Scientist: The target is an SRPBCC domain-containing protein from Carboxylicivirga: MKVEAIITQQIFNCSSARIWEAITKVDEMRQWFFNNIPDFKAEPGFETQFMVDAGERQFMHLWRIIEVEKLKLIKYHWSYEDYTGVGFVTFKIEEKETYTTLIVISEGMGSFEPKVPEFSRESCQGGWNYFIKEQLKSYLATS

The starting antibody Fv, numbered sequentially along each chain, is: VH: QITLKESGPTLVKPTQTLTLTCTVSGFSLADFYFHWIRQPPGKALEWLGVIYSDGKKRYNAAFMSRLTITKDNSKNQVVLTMNNMDPVDTATYYCARSFWFMPISDYWGQGTLVTVSS VL: DIQMTQSPSSLSASVGDRVTITCKASQDIKNKLAWYQQKPGKAPKLLIYDTSHRQTGVPDRFSGSGYGTDFTFTISSLQPEDIATYFCQQNYNSPYTFGQGTKLEIK

This is the structural model for those sequences.
């Protein structure tokens, strides 16, 4: 069982408040993250679910928010209905003097089925690079 | 910037094996899935197959008996091999990248025309 | 395999016109449909994914709608640079099949 976290970082030229909006307002999350999130509230205990259809396989995402520190941190319990395994994803905002860093920490990868390509470390790292370093970066650059 | 470029022979004789190389730059090949798609002159695009981030593959059943897709992360290359070429296989061949939760191709190579004739 | 049928196969319109292209799937593909633009001698360019979501950088005159088996692509006000062939593609199940294309010309 591997327990190494996947860590993805991106520097932004905007405030922690702007990043917080982008990662917690569902209308914004649909622009850079998943376009079919049905609802979202940055509150411990909030749950939502939505299907991601990867063609050959379908992944019903099961999200539960377990920790919130406004403008600083939001942590998810992250699993899939038809698959065994439990992950935890933390979005952490660190504001600096002239820039802000978003750090995404994905834990529990070793608990997911290793034969599913979408659960491989490479695929998961690629997903966070795409969402954070490409999609969110582009979204915030245009706002 | 993000680029994909197909390279290989432009003329192949019937029964020969085609090998095409897609070279990528501006992003990590390990982070994405790669598709091969072809377009016969004046006809619709045909999806040939995909190679996933971890190297696993899925092929179009119509081609799977003669199709192999491989990749080399260290060389930033994705390779298509297609055996037993026939004149009906004349087409422009494209490589394209995608990601698993959006199995659509956001960046395509310029394409390379492969003519199969004696 | 899921067959994708586009209509019309070709279309002439004037600058400023509203242009509509349809795509029909042989079975339910939910919202898993993309639209591509292909200019002569060029690779396809992704315009719209998941039926109605514009790719970054695509002008808002391009739009899409539909669900299940019937899908529509619209250019609200045709521009000279929109001369191209347009393709739909389903990405619900492999093989990820394409429509035969609609060639758009300006009169």

Colleague: All structures and outcomes here are computed predictions, with no lab measurement behind them.

Scientist: The first round is heavy-chain Ser98Gln, at a CDR-H3 serine with no consistent target contact. What would you anticipate for binding?

Colleague: A predicted decline. No reliable pose emerges, so contacts can't explain it; perhaps glutamine crowds the loop.

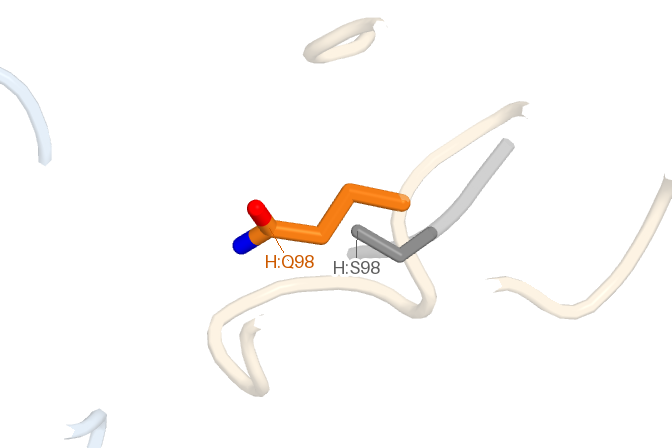
Heavy-chain Ser98Gln, old side chain gray and new orange, with no target residue (blue in other close-ups) near enough to draw. These views use one predicted model apiece and draw its polar contacts as dashes; a bond that most other predictions lack is treated as absent in the text.

Scientist: Heavy-chain Tyr33 in CDR-H1 hydrogen-bonds to target Ser123. What happens with Tyr33Ala?

Colleague: Predicted binding drops sharply, and the antibody's placement becomes uncertain. Alanine lacks both hydroxyl and ring, and either could matter.

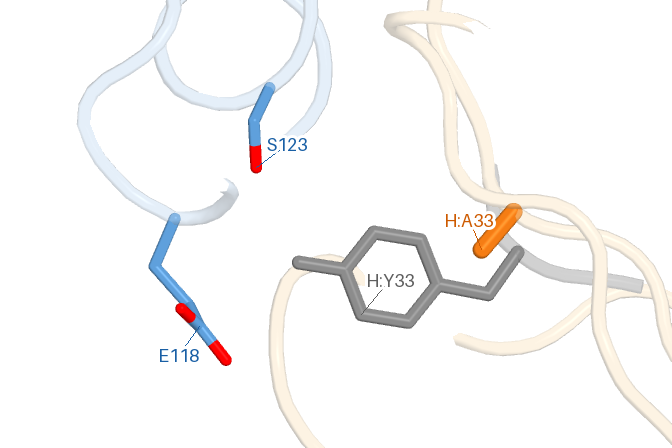
Heavy-chain Tyr33Ala beside target Glu118 and Ser123.

Scientist: Heavy-chain Pro103 in CDR-H3 grazes target Asp53, Ala54 and Gly55. Would Pro103Val beat the starting design?

Colleague: Probably not; they're predicted to be even. Valine rests against target Ala54, apparently adding little, so proline stays.

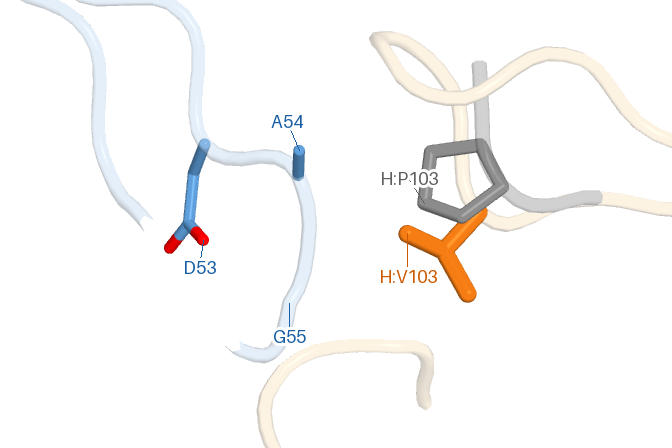
Heavy-chain Pro103Val with target Asp53, Ala54 and Gly55.

Scientist: Heavy-chain Asp31 in CDR-H1 touches target Gly126 and hydrogen-bonds to Asn129; heavy-chain Ser53 in CDR-H2 meets target Glu122 and Ser123. How would Asp31Ala with Ser53Leu change the interaction?

Colleague: They're predicted to strengthen it, and both carry forward. The pose shifts: alanine keeps target Gly126, while leucine lies against target Pro117 and Glu118. Heavy-chain Tyr33 trades its bond with target Ser123 for one with the Ala54 backbone, and heavy-chain Ile2 and Ala30 reach target Glu134 and Glu122, respectively. Leucine plausibly suits the nonpolar proline ring, but neither swap can be credited alone.

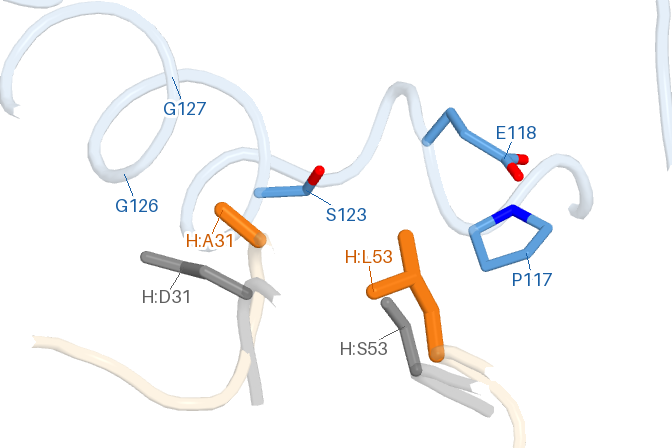
Heavy-chain Asp31Ala and Ser53Leu, the old binder overlaid on the new pose, near target Pro117, Glu118 and Gly126.

Scientist: In heavy-chain CDR-H3, Phe99 now contacts target Gly127, Tyr130 and Phe131, and Phe101 contacts target Phe34, Val52, His61 and Phe131. Is Phe99Ala with Phe101Asp favourable?

Colleague: No, the prediction is unfavourable. Alanine retains only target Tyr130, and aspartate only target Phe34 and Phe131. Removing two rings and putting a charge against a hydrophobic patch probably both cost something.

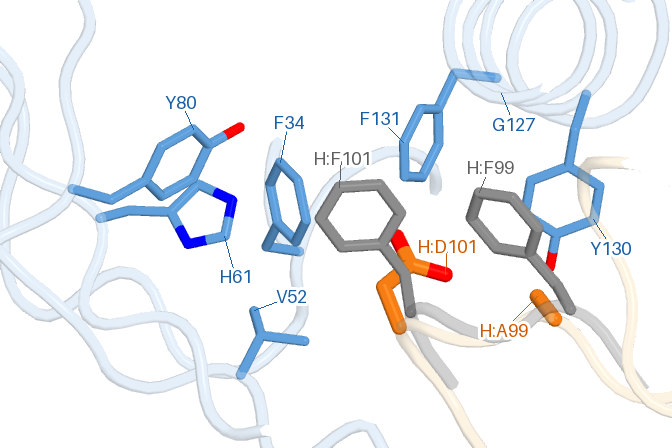
Heavy-chain Phe99Ala and Phe101Asp among target Phe34, Val52, His61, Tyr130 and Phe131.

Scientist: Light-chain Tyr49, in the framework, brushes target Asn35. What would you expect from Tyr49Leu?

Colleague: Essentially no change in predicted binding. Leucine's contact is just as marginal, which may be why. Tyrosine stays.

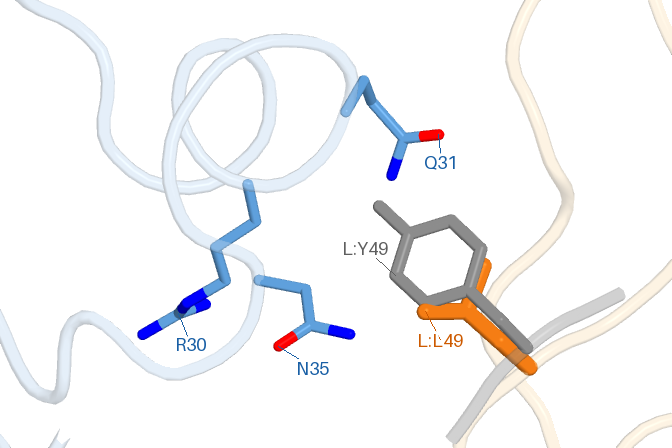
Light-chain Tyr49Leu near target Arg30, Gln31 and Asn35.

Scientist: Heavy-chain Asp106 in CDR-H3 sits near the similarly charged target Glu134, and light-chain Gln55 in CDR-L2 skims target Gln135. What happens with Asp106Leu plus Gln55Asn?

Colleague: Modelled binding decreases. Leucine finds no lasting contact, and asparagine still only skims target Gln135. Relieving repulsion ought to help, so the contacts don't explain this loss.

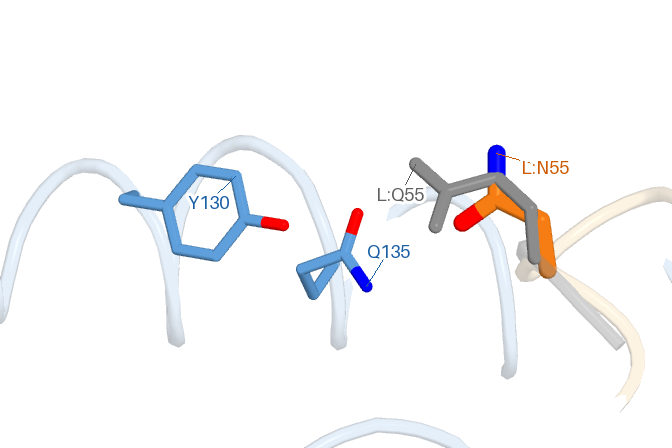
Light-chain Gln55Asn with target Tyr130 and Gln135.

Scientist: Heavy-chain Asp54 in CDR-H2 salt-bridges to target Arg57 and touches Pro117. Would Asp54Val beat the best design so far if paired with heavy-chain Phe99Met, replacing the ring against target Gly127, Tyr130 and Phe131?

Colleague: Probably not; it's predicted to fall short. Valine keeps target Pro117 but cannot form the salt bridge, and methionine holds only target Tyr130. Either the lost charge or the lost flat ring could be responsible.

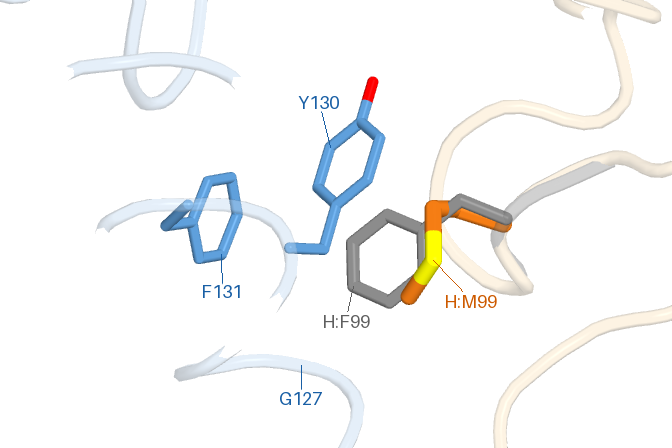
Heavy-chain Phe99Met beside target Gly127, Tyr130 and Phe131.

Scientist: How would heavy-chain Phe99Glu, at that same patch, change the interaction alongside light-chain Gln55Tyr, where glutamine hardly reaches target Gln135?

Colleague: The pair is expected to weaken it. Tyrosine gains a hydrogen bond to target Gln135, but glutamate keeps only target Tyr130, which heavy-chain Phe32 no longer touches. An acid on this aromatic surface may outweigh the new bond.

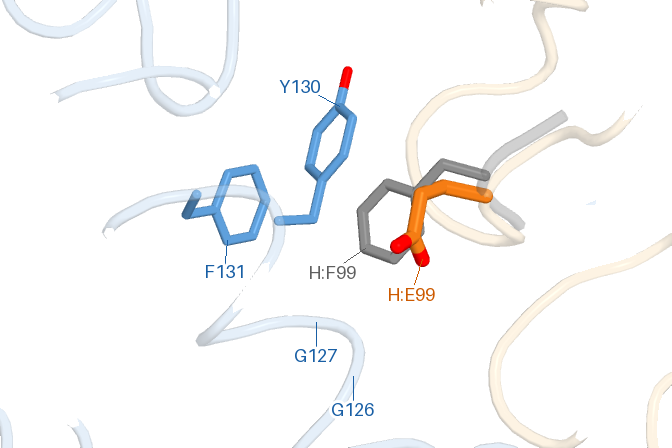
Heavy-chain Phe99Glu with target Gly126, Gly127, Tyr130 and Phe131.

Scientist: On the heavy chain, Tyr52 in CDR-H2 leans on target Glu56, and Arg97 in CDR-H3 salt-bridges to target Glu134. Is Tyr52Ala with Arg97Lys favourable?

Colleague: No, it's predicted to be strongly unfavourable, leaving no dependable pose. Alanine removes a broad ring, and lysine keeps the charge without arginine's reach or bonding geometry. Their effects can't be separated.

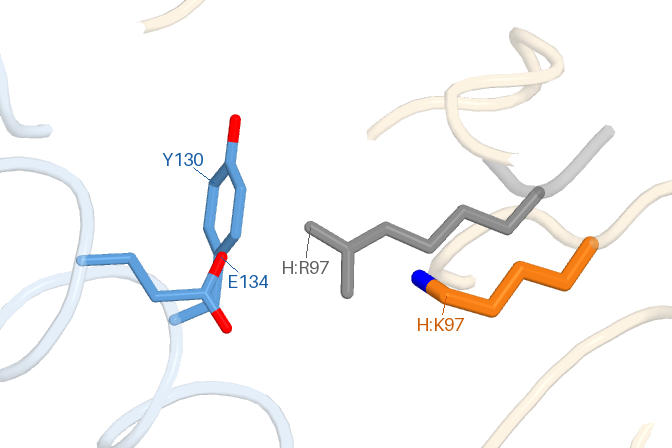
Heavy-chain Arg97Lys near target Tyr130 and Glu134.

Scientist: Heavy-chain Ala31 sits against target Gly126. What would you anticipate from Ala31His?

Colleague: A steep decline in predicted binding. The complex has no trustworthy arrangement to inspect, but glycine lets the target helix come close, perhaps too close for a ring. The smaller aspartate and alanine were both accommodated.

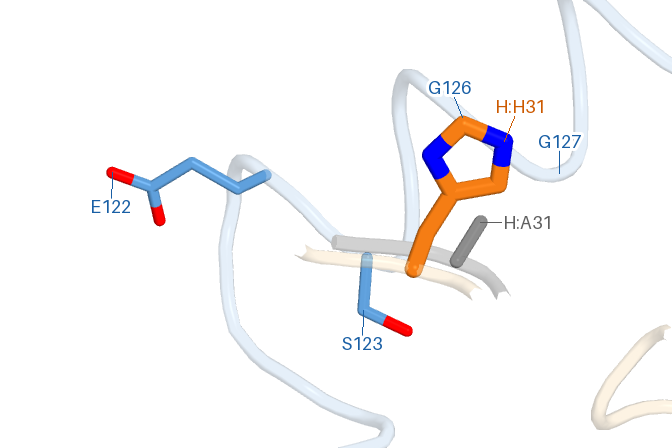
Heavy-chain Ala31His beside target Glu122, Ser123, Gly126 and Gly127.

Scientist: Heavy-chain Trp100 in CDR-H3 touches target Ala54, Phe59 and Glu118 and hydrogen-bonds to Ser123. What happens with Trp100Phe?

Colleague: Predicted binding increases greatly, making this the best design so far. Phenylalanine fits against target Glu118 and Ser123 without the hydrogen bond. Meanwhile, heavy-chain Tyr33 settles against target Ala54, heavy-chain Phe101 exchanges target Phe131 for Phe59, and heavy-chain Tyr52 hydrogen-bonds to target Glu56. The smaller ring may let its neighbours take over surfaces that tryptophan occupied.

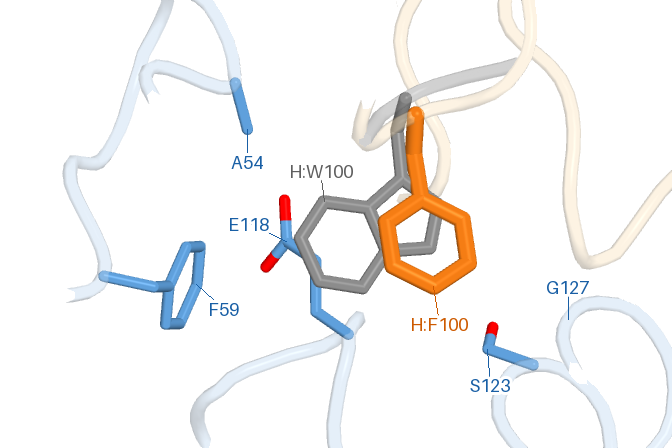
Heavy-chain Trp100Phe among target Ala54, Phe59, Glu118 and Ser123.

Scientist: Heavy-chain Lys56 in CDR-H2 lies near the likewise positive target Arg57. Would Lys56Asp beat the best design so far together with heavy-chain Phe100Ile, replacing the ring on target Glu118 and Ser123?

Colleague: Probably not; computed binding is weaker. Isoleucine loses target Ser123. Aspartate lands beside the negative target Glu56, which loses its bonds to heavy-chain Tyr52 and Arg58. New repulsion and poorer packing may both contribute.

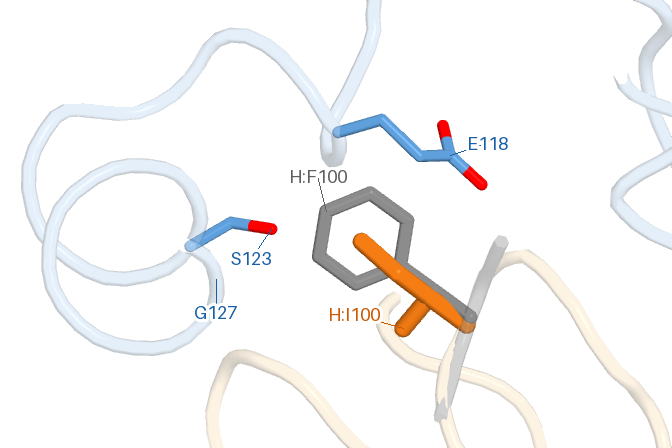
Heavy-chain Phe100Ile with target Glu118, Ser123 and Gly127.

Scientist: Heavy-chain Met102 in CDR-H3 grazes target Phe33 and Tyr130, while light-chain His53 in CDR-L2 rests on target Asn35. How would Met102Arg with His53Phe change the interaction?

Colleague: They strengthen it in the prediction, and both are kept. Arginine hydrogen-bonds to the target's Phe33 backbone, Tyr130 and Gln135, while phenylalanine stays on target Asn35. Target Glu56 loses its bonds to heavy-chain Tyr52 and Arg58 here too, so those seem dispensable. Arginine's long reach and hydrogen-bond donors could explain the gain, though this round doesn't isolate it.

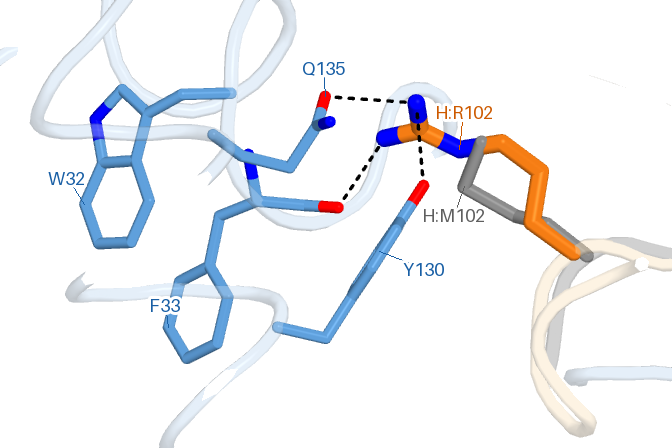
Heavy-chain Met102Arg among target Trp32, Phe33, Tyr130 and Gln135.

Scientist: Heavy-chain Phe99 still covers target Gly127, Tyr130 and Phe131; heavy-chain Phe101 meets target Phe34, Val52, Phe59 and His61. Is Phe99Leu with Phe101Tyr favourable?

Colleague: No, predicted binding is far weaker. Leucine keeps only target Tyr130, and tyrosine gives up target Phe59 and His61 while gaining Phe131. Leucine may cover the helix poorly, and the added hydroxyl may not suit a largely nonpolar pocket.

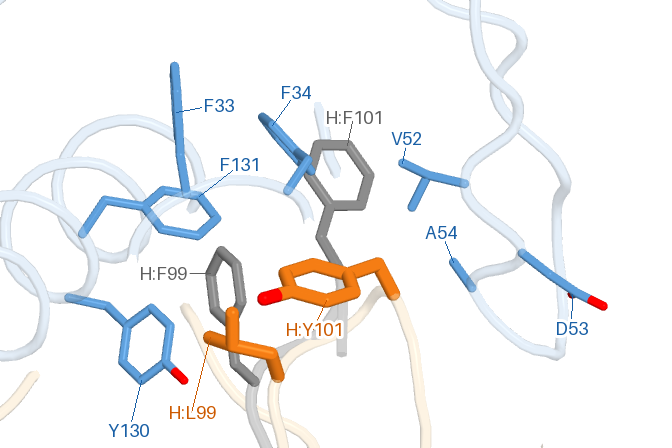
Heavy-chain Phe99Leu and Phe101Tyr near target Phe34, Val52, Tyr130 and Phe131.

Scientist: Suppose heavy-chain Phe99Leu, at that helix, comes instead with light-chain Phe53Ser, removing the ring on target Asn35. What would you expect?

Colleague: A large predicted decline. Serine hydrogen-bonds to target Asn35, but leucine again holds only target Tyr130, and heavy-chain Ala30 loses target Glu122 and Ser123. Every replacement for heavy-chain Phe99 sheds target Gly127 and Phe131, suggesting the ring matters, although each comes with another swap.

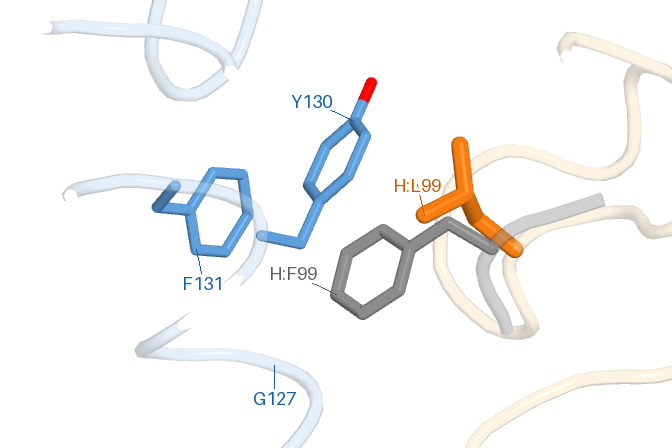
Heavy-chain Phe99Leu beside target Gly127, Tyr130 and Phe131.

Scientist: Which design comes out best overall?

Colleague: The one with heavy-chain Asp31Ala, Ser53Leu, Trp100Phe and Met102Arg plus light-chain His53Phe. It is predicted to bind far better than the start, with a confidently modelled interface: VH: QITLKESGPTLVKPTQTLTLTCTVSGFSLAAFYFHWIRQPPGKALEWLGVIYLDGKKRYNAAFMSRLTITKDNSKNQVVLTMNNMDPVDTATYYCARSFFFRPISDYWGQGTLVTVSS VL: DIQMTQSPSSLSASVGDRVTITCKASQDIKNKLAWYQQKPGKAPKLLIYDTSFRQTGVPDRFSGSGYGTDFTFTISSLQPEDIATYFCQQNYNSPYTFGQGTKLEIK

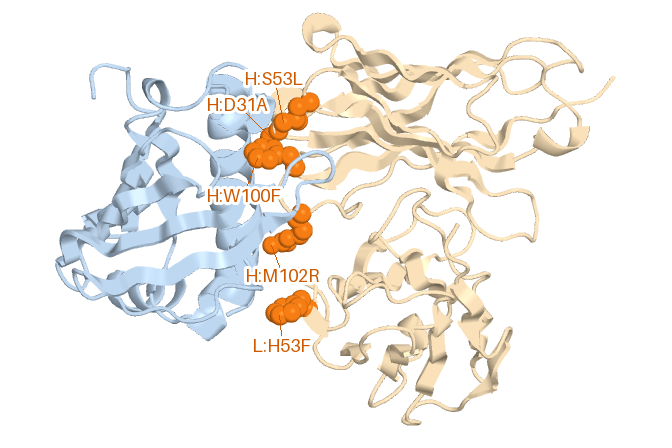
The final complex, target pale blue and binder pale orange, with side chains changed from the start as orange spheres.

Scientist: What does this target want from a binder?

Colleague: The predictions favour an aromatic heavy-chain CDR-H3: Phe99 against the target's Gly127, Tyr130 and Phe131, Phe101 in the target pocket around Phe34 and Val52, and phenylalanine rather than tryptophan at 100, the one gain traced to a single swap. Heavy-chain arginines flank these rings, Arg97 pairing with target Glu134 and Arg102 supplying hydrogen bonds.

Around that core, they favour heavy-chain Tyr33 and a small residue at heavy-chain 31. Paired swaps also support heavy-chain Tyr52, Leu53 and Asp54, and light-chain Phe53 on target Asn35. On the heavy chain, they argue against extra bulk at 31 or 98, acids at 56, 99 or 101, and giving up the ring at 99, even for another hydrophobic side chain.